Recognition of a glutaredoxin surface by a nanobody

A binder that covers a mixed surface of greasy side chains, charges and exposed backbone must replace the water it displaces with suitable partners. Glutaredoxin from an Acidobacteriota bacterium posed this problem at a site assembled from helices, loops and a strand.

Target sequence: MSSELKQQVEDLIVNNPVHVFMKGTPEWPQCGFSKATCDALRSIDVQFTATNVLEDLDDYRATLLDVAAWPTIPQVFIGGDFVGGCDIVLEMLRNGELEEKIGALTEE

Starting nanobody sequence: QVQLQESGGGLVQAGGSLRLSCAVSGISITKANMYWYRQAPGKQRELVAIITFVGYTEYADSAKGRFTISRDNTKNTVYLQMDNLKPEDTAVYYCNARRRLKEYWGQGTQVTVSS

Modelled complex:
Amino acid sequence: MSSELKQQVEDLIVNNPVHVFMKGTPEWPQCGFSKATCDALRSIDVQFTATNVLEDLDDYRATLLDVAAWPTIPQVFIGGDFVGGCDIVLEMLRNGELEEKIGALTEE
Amino acid sequence: QVQLQESGGGLVQAGGSLRLSCAVSGISITKANMYWYRQAPGKQRELVAIITFVGYTEYADSAKGRFTISRDNTKNTVYLQMDNLKPEDTAVYYCNARRRLKEYWGQGTQVTVSS
Repeated sequence: MSSELKQQVEDLIVNNPVHVFMKGTPEWPQCGFSKATCDALRSIDVQFTATNVLEDLDDYRATLLDVAAWPTIPQVFIGGDFVGGCDIVLEMLRNGELEEKIGALTEE
Repeated sequence: QVQLQESGGGLVQAGGSLRLSCAVSGISITKANMYWYRQAPGKQRELVAIITFVGYTEYADSAKGRFTISRDNTKNTVYLQMDNLKPEDTAVYYCNARRRLKEYWGQGTQVTVSS
């Protein structure tokens, strides 16, 4: 794991209110879990940024394990906090907690 | 000052159960992701379970079906219930908290499972 990549990952998390580490891009997702995660955010009209971890999969996987302590992709960060992967985000969508967490980001 | 203090470890026979506690001060456990890790002699520290700040849980494959992470928000305490313990569960168990890229560790509690 490179210290340069860790800094870049941490900067993405801090500087973007909603950031998704995923396989592929939001326009061209490369796995069903990544697609479903993007679809969930879009369903509540959330603007988000994304990183395609396939561009350097082994290094991203190691770095995210260090940062979030969880090995699977996708990983969603909201307000600088690891929220979960696909299953947690979908559950939060179903019960309204995803909208609440996003709404709590308003300038406080 | 954020402090995490584990307790509840000890010696137990295979097949037995233990409940670990992590008492947290200086930060609300409802605002942090809370983790249990373990480290056996000569091995790397490994994740066992997570409870996210919203209350959702995830487990390592080795823990699924046997271990349960939970929390009591009024006591600001996180628990790990360990059932059907095996000798390979022998390790020092660590509580860990993460919020906004800051990380806090407890001192660890020893769990020893005899055959």

Residues are numbered sequentially along each chain, without an antibody numbering scheme. All structures and binding effects here were model predictions, and experiments might show otherwise. Each mutant was compared with the working design, the best obtained up to that point.

Relative to the starting design, N33I greatly weakened the predicted association. Asn33, in the binder's CDR1 loop, had formed a hydrogen bond to the backbone of target Phe82. Isoleucine has no polar side-chain atoms to preserve such a bond, and the mutant could not be placed reliably on the target.

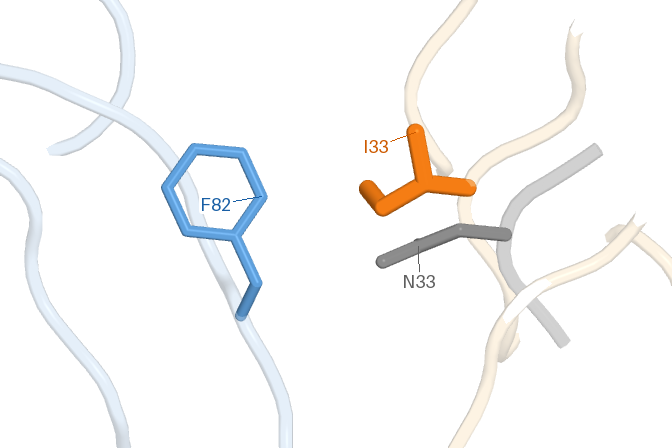
N33I near target Phe82, with the old side chain in gray, the new one in orange and target residues in blue. These views use one predicted model apiece and draw its polar contacts as dashes; a bond that most other predictions lack is treated as absent in the text.

In the Y56Q mutant, the binder's modeled hold on the target was weaker. Tyr56, in CDR2, had rested against target Ile88 and Glu91, both helical residues. Glutamine left the binding arrangement uncertain, perhaps because a flexible amide was a poor substitute for a broad ring.

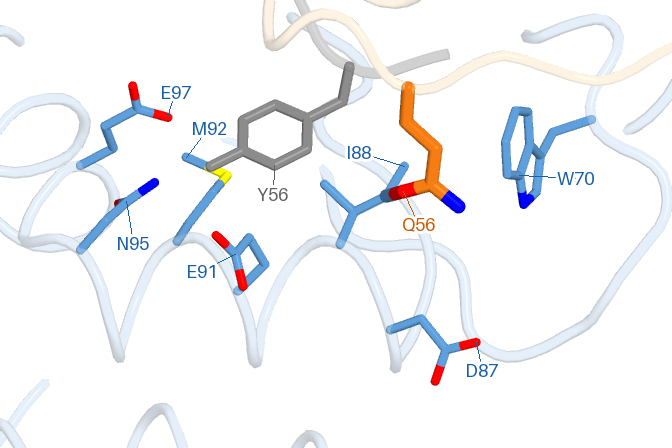
Y56Q amid target residues including Ile88, Glu91 and Met92.

The R98W mutant looked like a long step backward in predicted binding. Arg98, in CDR3, had donated hydrogen bonds to the backbone of target Asp66 and Val67. No dependable complex emerged with tryptophan, whose rigid ring and single donor probably could not reproduce the reach of arginine.

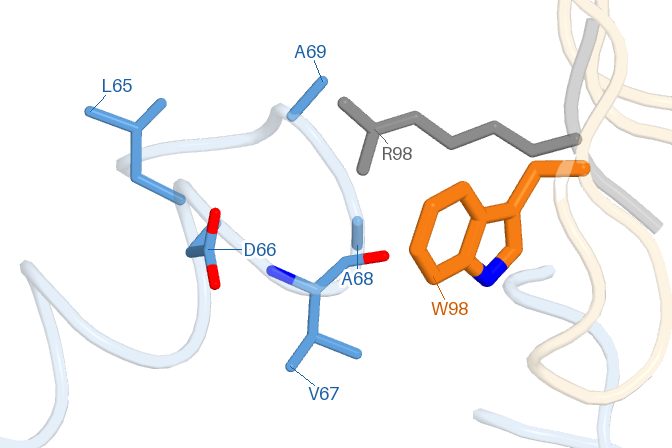
R98W beside target Asp66, Val67 and Ala68.

When R98Y was modeled, the complex was strongly destabilized. Tyrosine also yielded no trustworthy structure in which to trace those bonds. Together, the two aromatic mutants suggested that the backbone carbonyls of this helix favored a flexible, positively charged group with several donors.

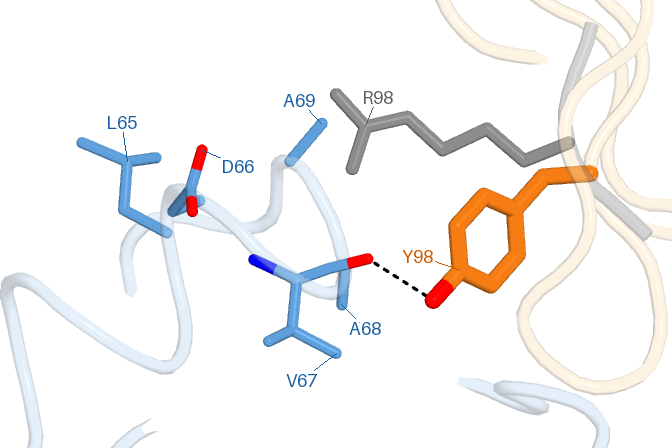
R98Y beside target Asp66, Val67 and Ala68.

The K102R mutant was predicted to bind about as tightly as the working design. Neither lysine nor arginine at this CDR3 position made a lasting target contact, and the exchange preserved the charge. It was not retained.

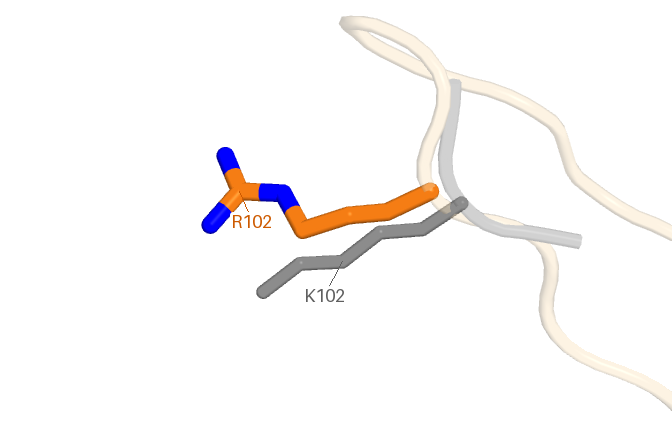
K102R, with no target residue close enough to be drawn.

Carrying Y56V, the binder was impaired in predicted binding. The ring that had lain against target Ile88 and Glu91 gave way to a short, branched side chain, and the binder's placement became doubtful. Nonpolar character alone appeared insufficient.

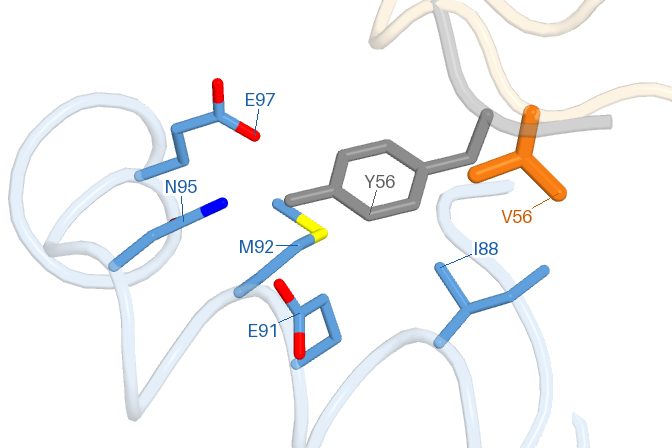
Y56V near target Ile88, Glu91 and Met92.

Relative to the working design, N33E sharply weakened the computed association. No reliable arrangement replaced the one in which Asn33 bonded to the target's Phe82 backbone. Glutamate is polar, but it is longer than asparagine, cannot donate a hydrogen bond, and may have brought its charge too near target Asp81.

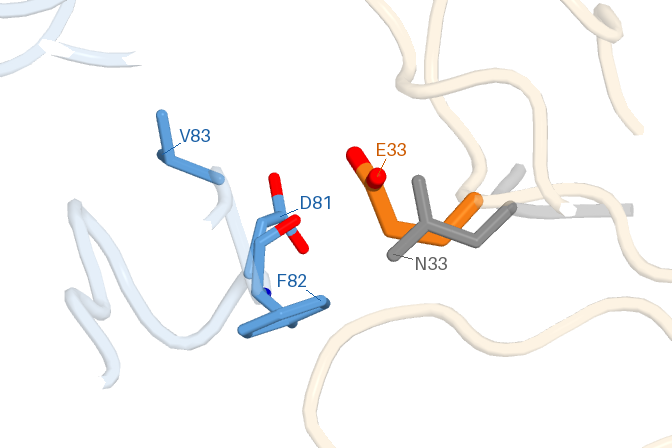
N33E beside target Asp81, Phe82 and Val83.

In the E58Y mutant, the predicted hold on the target was stronger. Glu58, in CDR2, had touched only target Trp70, whereas tyrosine lay against both Trp70 and Pro71. Aromatic rings pair well with tryptophan and proline, so broader coverage of this loop plausibly explained the gain. E58Y entered the working design.

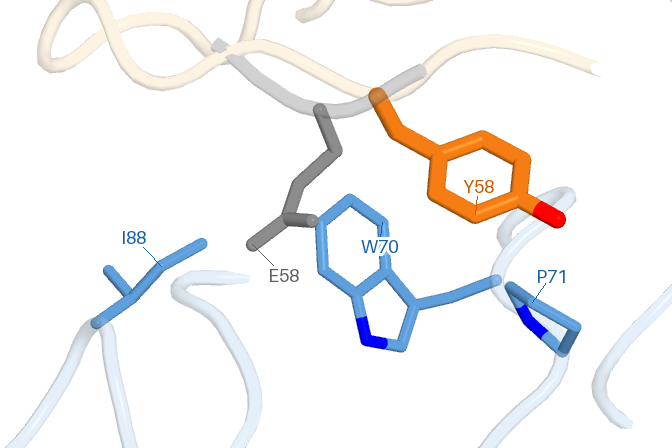
E58Y with target Trp70, Pro71 and Ile88.

The Y58N mutant looked like a setback in modeled binding. Asparagine kept the contact with target Trp70 but lost Pro71. Both polar, nonaromatic residues had thus missed the proline, which supported the value of a ring here, and Tyr58 stayed.

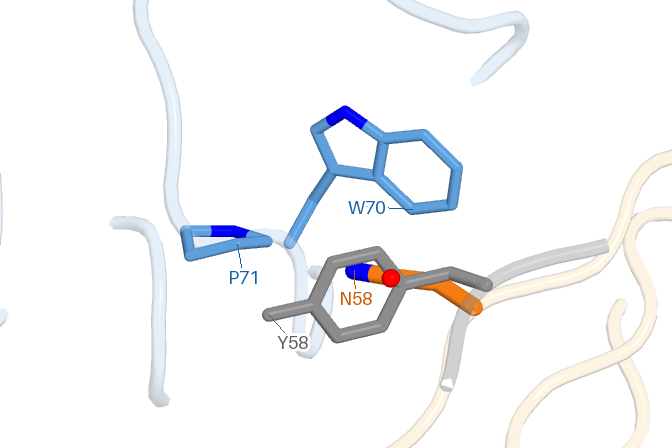
Y58N beside target Trp70 and Pro71.

When Y56F was modeled, the stability of the complex was essentially unaffected. In the current working design, Tyr56 touched target Ile88, Glu91 and Met92, and phenylalanine kept the first two. The ring therefore seemed to matter more than its hydroxyl at this stage. Tyrosine was retained.

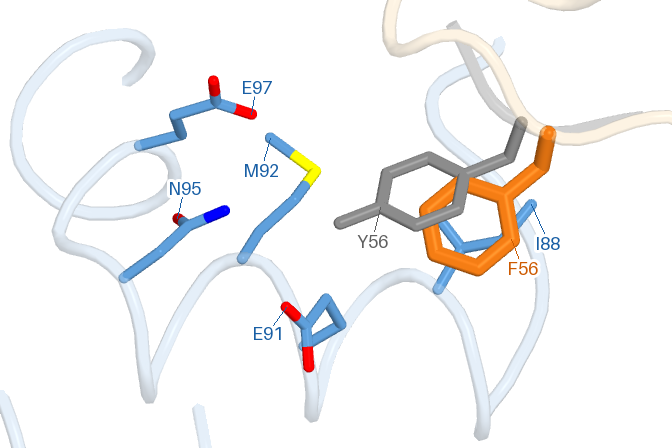
Y56F near target Ile88, Glu91 and Met92.

The V54A mutant was predicted to bind far more tightly than the working design. This CDR2 position touched target Met92 both before and after the mutation, so its own contact did not explain the gain. Elsewhere, binder Phe53 now reached Met92, and framework Leu47 met target Ala69. Removing two methyl groups may have let the binder settle more closely. V54A joined E58Y in the working design.

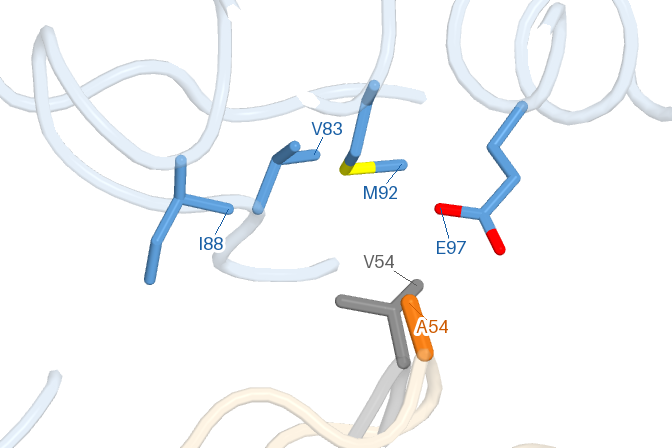
V54A with target Val83, Ile88, Met92 and Glu97.

Carrying N33K, the binder was severely impaired in predicted binding. Lysine can donate hydrogen bonds, yet it gave no credible complex preserving the link to the target's Phe82 backbone. With nonpolar, acidic and basic replacements all faring badly, the position appeared to need the short reach and neutral amide of asparagine.

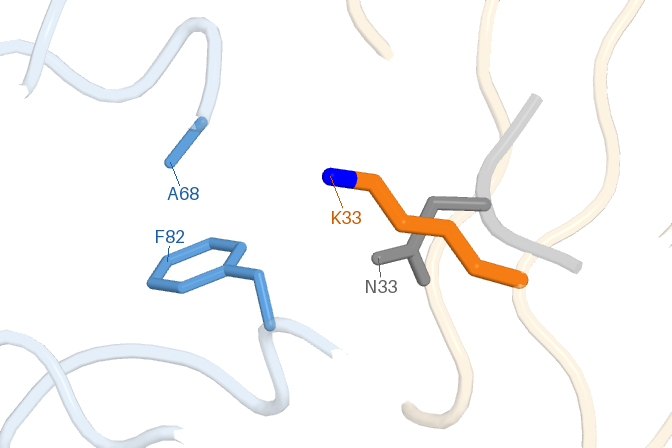
N33K near target Ala68 and Phe82.

Relative to the working design, F53R greatly weakened the modeled association. Phe53, in CDR2, had nestled against target Val83, Met92 and Lys101. Arginine exchanged these contacts for a salt bridge to target Asp81, while placing its positive charge near that of Lys101. Binder Leu47 also lost target Ala69, and binder Leu101 lost target Val14. The ion pair apparently could not repay the lost packing and added repulsion.

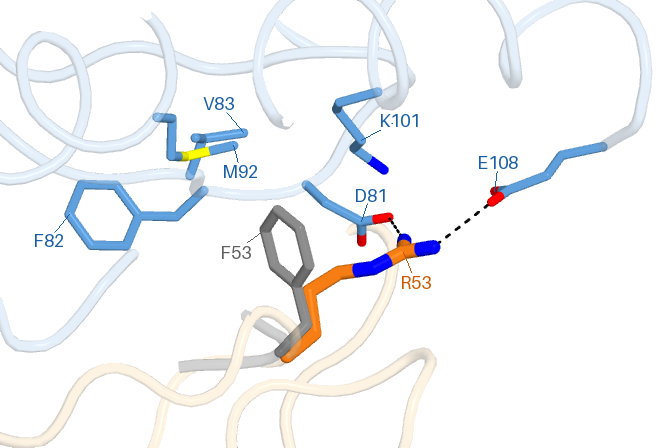
F53R among target Asp81, Val83, Met92 and Lys101.

In the Y56E mutant, the computed hold on the target was much weaker. By now, Tyr56 formed hydrogen bonds to target Asn95 and Glu97 as well as touching Ile88, Glu91 and Met92. Glutamate kept only Ile88, and the binder's Leu47 and Leu101 again lost target Ala69 and Val14, respectively. Besides lacking a ring, the carboxylate was probably ill suited to a patch bearing two glutamates.

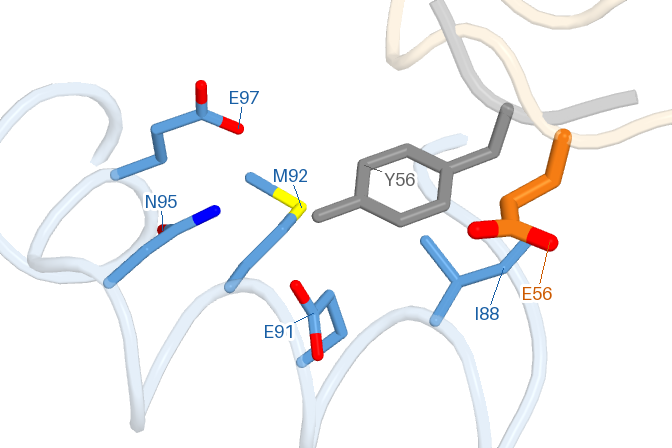
Y56E near target Ile88, Glu91, Met92, Asn95 and Glu97.

The R100N mutant looked like a step backward in predicted affinity. Arg100, in CDR3, had bonded to target Asp81 through its own backbone and formed a salt bridge with target Glu108. Asparagine preserved the backbone bond but lost the bridge, and binder Tyr35 no longer packed against target Ala68. The long, charged side chain thus seemed to make a contribution of its own.

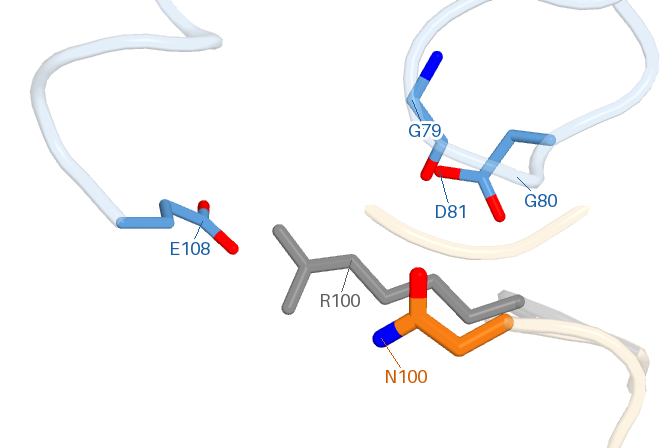
R100N with target Gly79, Gly80, Asp81 and Glu108.

When Y56L was modeled, the complex was greatly destabilized. Leucine touched only target Glu91, giving up Ile88, Met92 and both hydrogen bonds. Binder Tyr35 lost its packing against target Ala68, while binder Leu47 and Ile50 both lost target Ala69. Since only phenylalanine had matched tyrosine, a flat aromatic ring was the likeliest requirement.

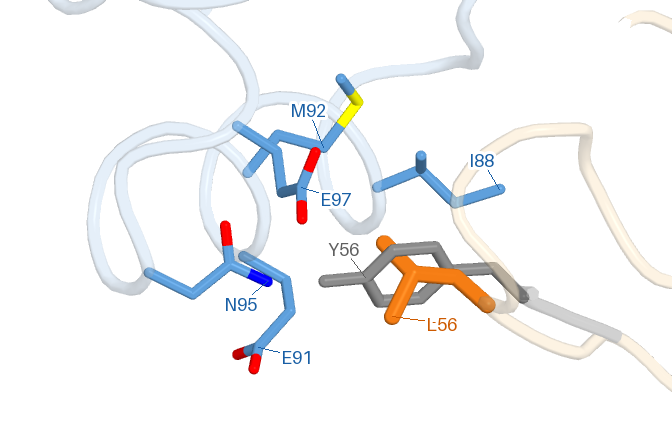
Y56L near target Ile88, Glu91, Met92, Asn95 and Glu97.

The best design overall carried E58Y and V54A. It was predicted to bind far better than the starting nanobody, and its interface was modeled with confidence.

Final sequence: QVQLQESGGGLVQAGGSLRLSCAVSGISITKANMYWYRQAPGKQRELVAIITFAGYTYYADSAKGRFTISRDNTKNTVYLQMDNLKPEDTAVYYCNARRRLKEYWGQGTQVTVSS

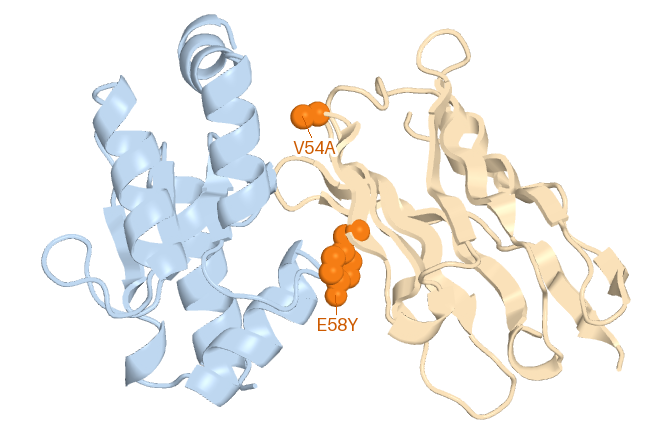
The final complex, with the target in pale blue, the binder in pale orange and the side chains of V54A and E58Y as orange spheres.

The predictions favored a binder that combined aromatic packing with well-placed polar groups. They called for phenylalanine at binder position 53 against target Val83, Met92 and Lys101, tyrosine or possibly phenylalanine at 56 against Ile88, Glu91 and Met92, and tyrosine at 58 across Trp70 and Pro71. A small alanine was preferred at 54. Exposed target backbone was best served by the binder's Asn33 at Phe82 and Arg98 at Asp66 and Val67, while binder Arg100 supplied a charge partner for target Glu108. The binder's Tyr35, Leu47, Ile50 and Leu101 added contacts but were never varied. The changes to avoid were longer, charged or nonpolar replacements for Asn33, aromatic rings at 98, loss of the charge at 100, and loss of the rings at 53, 56 or 58, even in exchange for a new salt bridge.